# An antibody Fv against ribosome-binding factor A

The most distinctive residue of this site was a loop arginine, which the starting antibody held with a salt bridge, a backbone hydrogen bond and side-chain packing. It belongs to ribosome-binding factor A from Spirochaetota. No binding was measured, and every structure and effect here came from a computational model.

Target: MSIREERIKKSIEKEVMNLIVNGSIKDPRVPNLLTITKVTLSKDKHYSHIYITLTGTEQAKELAVKGLNNAKGFIQLNLADKLQLRYTPKIEFRLDKFEDKAELVDELLKQISDELHNGAIKSDE

Starting Fv, numbered sequentially along each chain: VH: QVQLQQSGAELVKPGASVKLSCTPSGFSITEAYMQWVKQRPEQGLEWIGRINASGGIIKYDPKFQGKATITADTSSNTAYLQLSSLTSEDTAVYYCASSVVDPGAGLYLEYWGQGTTVTVSS VL: DIEMTQSPSSLGVSVGEKVTMSCKSSQNLIDSFSGRNTLAWYQQKPGQSPKLLIYWASKRASGVPDRFTGTGSGTDFTLTISSVKAEDLAVYYCQQYYSWTLTFGAGTKLELK

Computed backbone of the complex, before any changes:
Amino acid sequence: MSIREERIKKSIEKEVMNLIVNGSIKDPRVPNLLTITKVTLSKDKHYSHIYITLTGTEQAKELAVKGLNNAKGFIQLNLADKLQLRYTPKIEFRLDKFEDKAELVDELLKQISDELHNGAIKSDE
Amino acid sequence: QVQLQQSGAELVKPGASVKLSCTPSGFSITEAYMQWVKQRPEQGLEWIGRINASGGIIKYDPKFQGKATITADTSSNTAYLQLSSLTSEDTAVYYCASSVVDPGAGLYLEYWGQGTTVTVSS
Amino acid sequence: DIEMTQSPSSLGVSVGEKVTMSCKSSQNLIDSFSGRNTLAWYQQKPGQSPKLLIYWASKRASGVPDRFTGTGSGTDFTLTISSVKAEDLAVYYCQQYYSWTLTFGAGTKLELK
């Protein structure tokens, strides 16, 4: 993992949090206060997964993720512009529900597998 | 399907101004760059500029600084191109185009409007 | 400014022939973050708007037939039509989007003999 990639991940986290805190994301399912716990970036830069957590019911957490993913076009435009990206990763928000290392490792391996498979197929879309 | 609907043809006199519109269907202008391209008769394509309607950031080709003004109205989902101090050199077809923010989002022009013909008669 | 040079300016072909056309940029178009070439190709048929054919130098846009192939990297790019159809008569433009100020090539006109 390059120092440049880690800087990009931090910049993604910062700009997404700015949009949320500033109320720029208008989907009513997205709360004004949540935590981004992790940002991943695939090696080909095609995918970025953004893991969130918040206080509330499981239903409220699921709705927040759906609202954020509904707004991903808007979020991606703002990331491209503010970070001056010529190629903007496809973002996807996921709920951070990992309570042990085994679950975290399994989810990361699944994401890598999906990126390898979908990268060969979906990047041609 | 995605369509970019542009306003109708304009016949204008030298020295006047004109304001062209472009309204996409199938997406919000807050999710794409909205860009403008000029094509004079029997000539190639010239990029004029673009707007990020969500952040209000606008870029112009230096050749169009002072000639073109790009704006957007997110409530009507419409981008605008205003051309001022028209001369015969402004006689052209003006296209709006959008650059989507899907994976691989870049400044390539994925969707194009039908074009608006502006004729400056002397 | 990044200059885009297309050749030839026009090209006469018969239906079923293989066609290639060139686009050269004055600067390297590889984006260092993604490693991708910031080059697009457009088709403009007579009386119509331009239509995106190829982006990132080699990716076909949705609905574009696989007879259209983009190749090349850095400064030298090629559009190939493996077997020309009558409906392919158009002007083809390349465009760089490495710079935040976009530029097009002058176009290559494809004509039927």

That arginine was the target's R86. The light chain covered its loop and reached across to target R4 and K45, while the heavy chain lay along the helix carrying F74, L77 and D81. Each mutant was made from, and compared with, the best design so far, which I call the reference.

## The helix face and its flanks

The first mutant combined heavy-chain S54→Y with light-chain F33→H. The serine had touched target F74 and hydrogen-bonded to N78, and the phenylalanine had nestled among target R4, I8, L41 and K45. With this pair, binding was predicted to weaken sharply. The complex could not be placed reliably. Tyrosine may have crowded the helix, or histidine may have been too polar for its partly greasy patch.

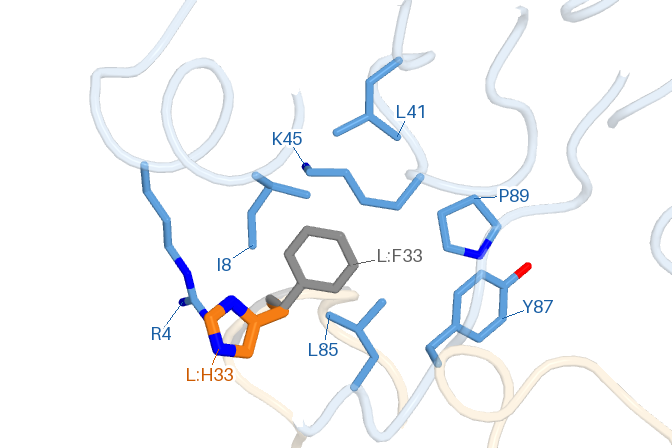
Light-chain F33→H overlaid on the earlier pose near target R4, I8, L41 and K45, with the old side chain gray, the new one orange and the target blue. Here and below, any dashes link polar atoms that lie close in one sampled model; the text counts only contacts that most of the models share.

Next came heavy-chain T30→Q and Y33→D with light-chain R36→A. T30 had grazed target F74 and L77, Y33 had rested on L77 and hydrogen-bonded to D81, and R36 had lain against Y87 while bonding to the D44 backbone. The predicted change in binding was a large decrease, with no dependable pose. I suspect repulsion between the new aspartate and target D81, although no mutation was isolated.

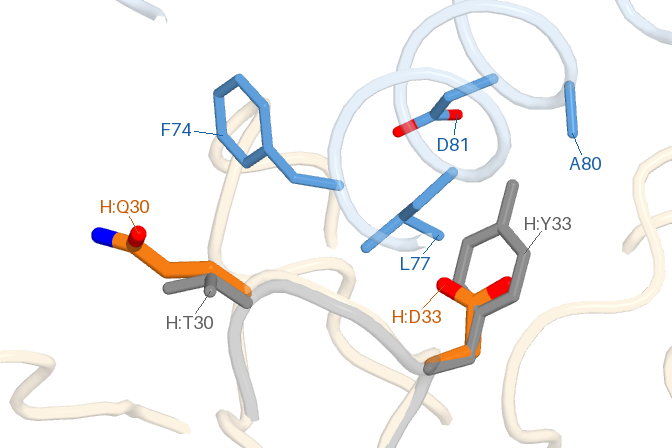
Heavy-chain Y33→D and T30→Q overlaid on the earlier pose beside target F74, L77 and D81.

Heavy-chain V101→L lengthened a CDR-H3 residue that touched target Q76 and L77 and made a backbone hydrogen bond to Q76. The prediction was much poorer binding. No convincing arrangement emerged, and the contacts do not explain why so modest a change cost so much.

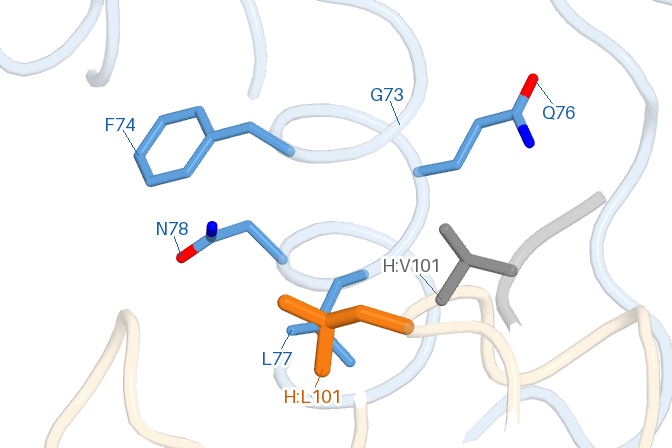
Heavy-chain V101→L overlaid on the earlier pose near target Q76 and L77.

## The arginine loop

Light-chain S34→T added a methyl group to a serine lying against target Y87. With threonine, modelled binding fell steeply, and the pose became uncertain. A branched side chain may fit poorly in this stretch of CDR-L1.

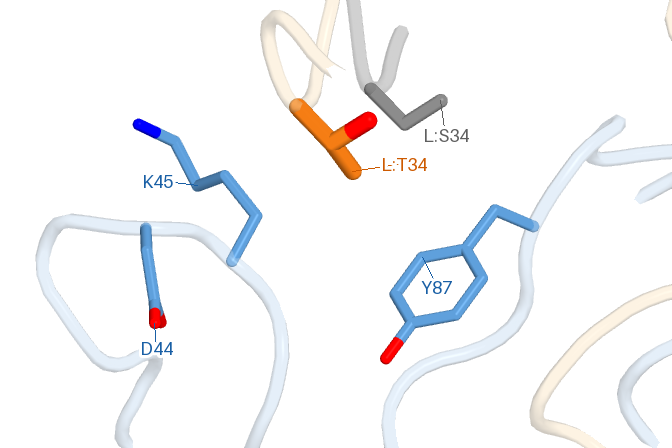
Light-chain S34→T beside target D44, K45 and Y87.

Light-chain D31→E extended the aspartate that leaned on target R86 and formed the salt bridge. The computed effect on binding was a large loss, again without a trustworthy pose. Since the charge was preserved, the reach of the carboxylate probably mattered.

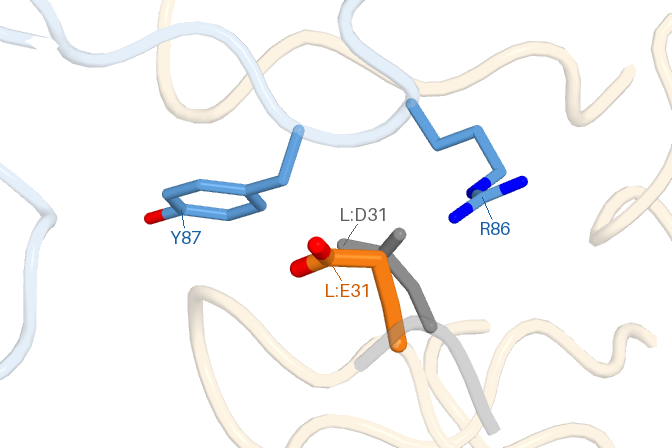
Light-chain D31→E beside target R86 and Y87.

Light-chain D31→I replaced the same salt-bridging aspartate with a hydrocarbon. This was predicted to reduce binding greatly and left the pose unresolved. Isoleucine cannot pair with arginine, and together the two substitutions suggested a need for both negative charge and short length.

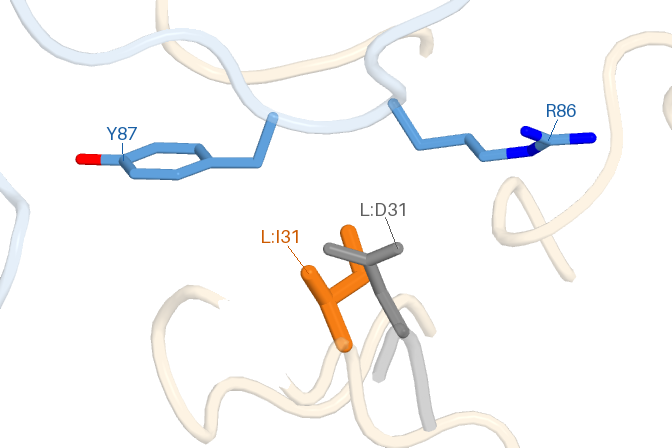
Light-chain D31→I next to target R86 and Y87.

## Around the helix aspartate

Heavy-chain I57→T changed a CDR-H2 residue that had simply rested against target D81. With threonine, predicted binding improved, and this mutant became the reference. T57 kept the packing and added a hydrogen bond to D81. It likely helped by offering the carboxylate a hydroxyl while retaining the branched shape.

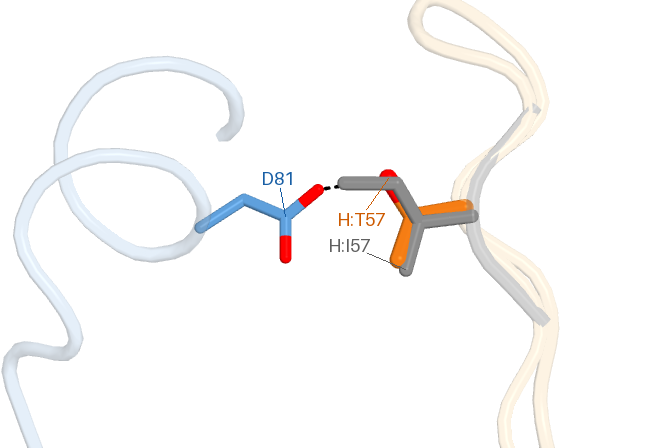
Heavy-chain I57→T beside target D81.

Heavy-chain Y33→M and S54→L were then paired. The tyrosine had contacted target L77 and D81, and the serine F74 and N78, each with a hydrogen bond. The expected change in binding was a steep decline, with no credible pose. Losing the ring at 33 or enlarging residue 54 could each have been responsible.

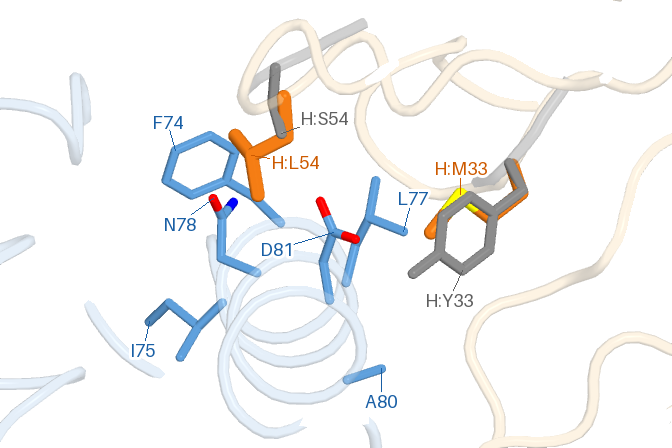
Heavy-chain Y33→M and S54→L overlaid on the earlier pose along target F74, L77, N78 and D81.

Heavy-chain N52→Y came with light-chain R36→Y. The asparagine had sat against target L77 and hydrogen-bonded to D81, while the arginine had linked the D44 backbone and Y87. The model called for far weaker binding and could not settle on a pose. A ring may have been too bulky at 52, though the light-chain mutation could also have contributed.

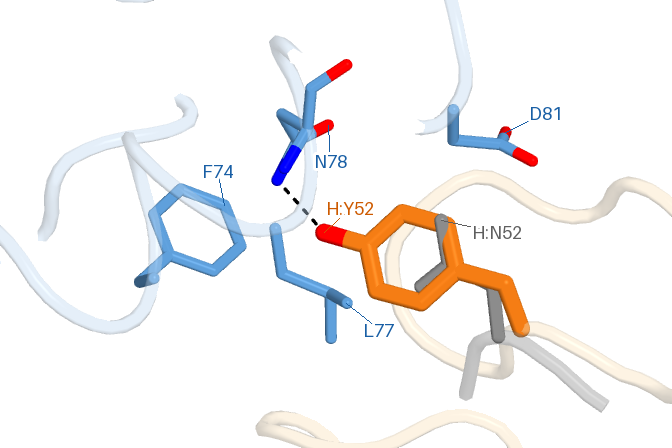
Heavy-chain N52→Y near target F74, L77, N78 and D81.

## The edges of the footprint

Light-chain R36→L changed that same arginine, the partner of target D44 and Y87, on its own. With leucine, predicted binding held steady, and the reference was retained. L36 still touched Y87 but made no bond to D44, so that hydrogen bond appeared dispensable.

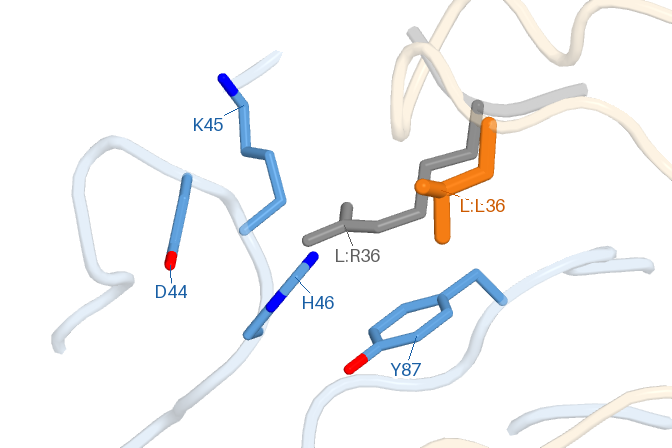
Light-chain R36→L among target D44, K45, H46 and Y87.

Heavy-chain T30→S trimmed a residue that only brushed target F74 and L77. Computed binding showed essentially no change, and the mutation was not kept. Serine brushed the same residues, as one might expect at a peripheral position, although light-chain W100 lost its contact with target L85.

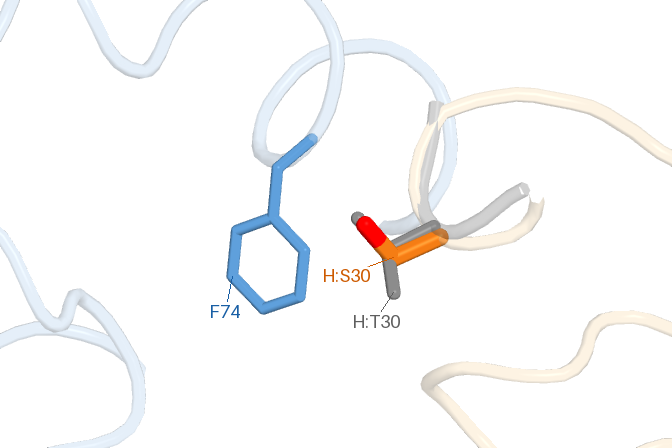
Heavy-chain T30→S near target F74.

## The aromatic contacts and neighboring loops

Heavy-chain Y33→F and light-chain Y98→F each removed a hydroxyl. Y33 had covered target L77 and hydrogen-bonded to D81, and Y98 had held R86 through packing and a backbone hydrogen bond. The pair was predicted to enhance binding and became the reference. F33 still lay on L77 and D81 without the hydrogen bond, while F98 kept its interactions with R86. The rings thus seemed to matter more than the hydroxyls, but the contacts do not explain the gain or assign it to either mutation.

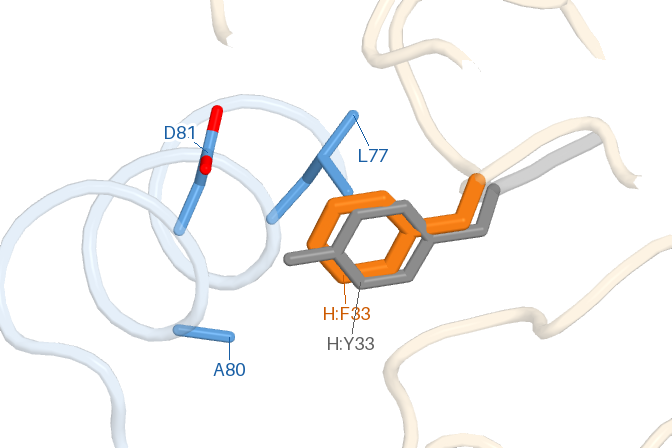
Heavy-chain Y33→F against target L77, A80 and D81.

Heavy-chain V101→L returned, accompanied by heavy-chain P103→K and light-chain S32→D. In the reference, V101 touched target Q76, L77 and T88, P103 lay against K90, and S32 hydrogen-bonded to R4. With all three, modelled binding improved, and they were carried forward. L101 kept its backbone bond to Q76 and traded T88 for A80, K103 left K90 and just reached H46, and D32 formed a salt bridge with R4. That charge pair is a plausible contributor, and removing proline may have let CDR-H3 accommodate leucine. Since leucine alone had fared badly in the starting design, its effect apparently depended on context.

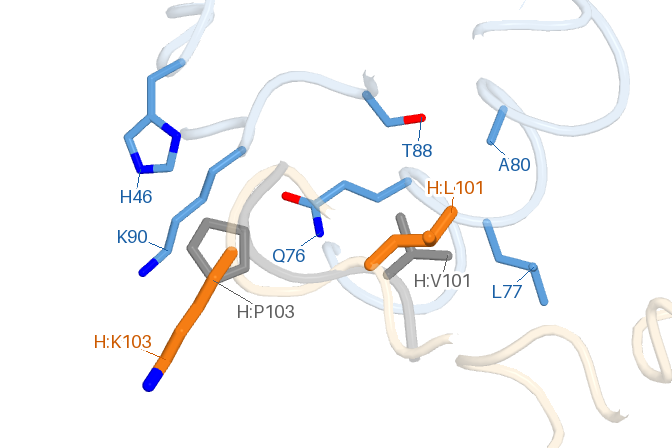
Heavy-chain V101→L and P103→K near target H46, Q76, L77, A80, T88 and K90.

Heavy-chain N52→W put an indole in place of the amide that touched target L77 and hydrogen-bonded to D81. The predicted change in binding was a large decrease. W52 spread over target F74, L77, N78 and D81, and light-chain F33 picked up target P89, but the bond from 52 to D81 vanished. Heavy-chain S54 also lost its bond to target N78, heavy-chain F33 its contact with D81, and heavy-chain E31 its contact with G73. The bulky ring probably displaced its neighbors, which would fit the tyrosine mutant too.

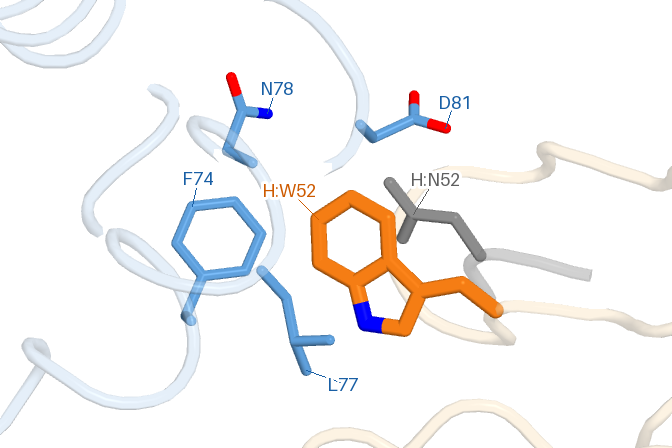
Heavy-chain N52→W against target F74, L77, N78 and D81.

## The assembled interface

The best design carried heavy-chain Y33→F, I57→T, V101→L and P103→K with light-chain S32→D and Y98→F. It had a confidently modelled interface and was predicted to bind far better than the starting Fv.

Final Fv: VH: QVQLQQSGAELVKPGASVKLSCTPSGFSITEAFMQWVKQRPEQGLEWIGRINASGGTIKYDPKFQGKATITADTSSNTAYLQLSSLTSEDTAVYYCASSVLDKGAGLYLEYWGQGTTVTVSS VL: DIEMTQSPSSLGVSVGEKVTMSCKSSQNLIDDFSGRNTLAWYQQKPGQSPKLLIYWASKRASGVPDRFTGTGSGTDFTLTISSVKAEDLAVYYCQQYFSWTLTFGAGTKLELK

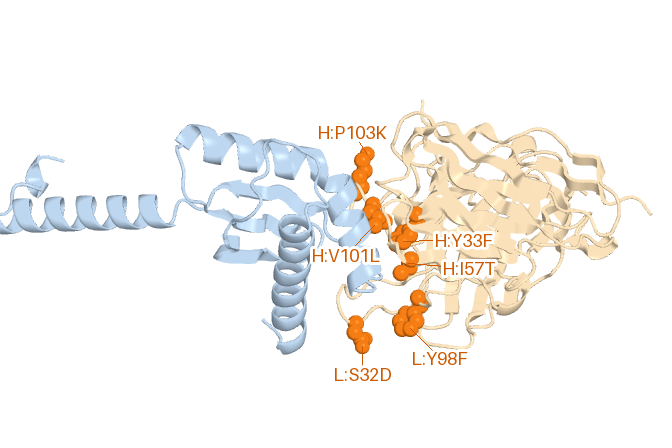
The final complex, with the target pale blue, the antibody pale orange and the side chains that differ from the start shown as orange spheres.

On the target helix, the predictions favored compact hydrogen-bonding partners: heavy-chain N52 and T57 for D81, and heavy-chain S54 for N78. Target L77 was best covered by a ring at heavy-chain 33 and an aliphatic residue at 101, with leucine succeeding only alongside other changes.

On the light chain, they favored aspartate at 31 for target R86 and, less certainly, at 32 for target R4. Light-chain F33 covered target I8 and L41, F98 supported R86, and a small S34 sat against Y87. Heavy-chain 30 tolerated serine and light-chain 36 tolerated leucine. The predictions argued against lengthening or neutralizing light-chain D31, branching light-chain S34 and putting large rings at heavy-chain 52. On evidence from combined mutations only, they also disfavored bulk at heavy-chain 54 and an acid facing target D81.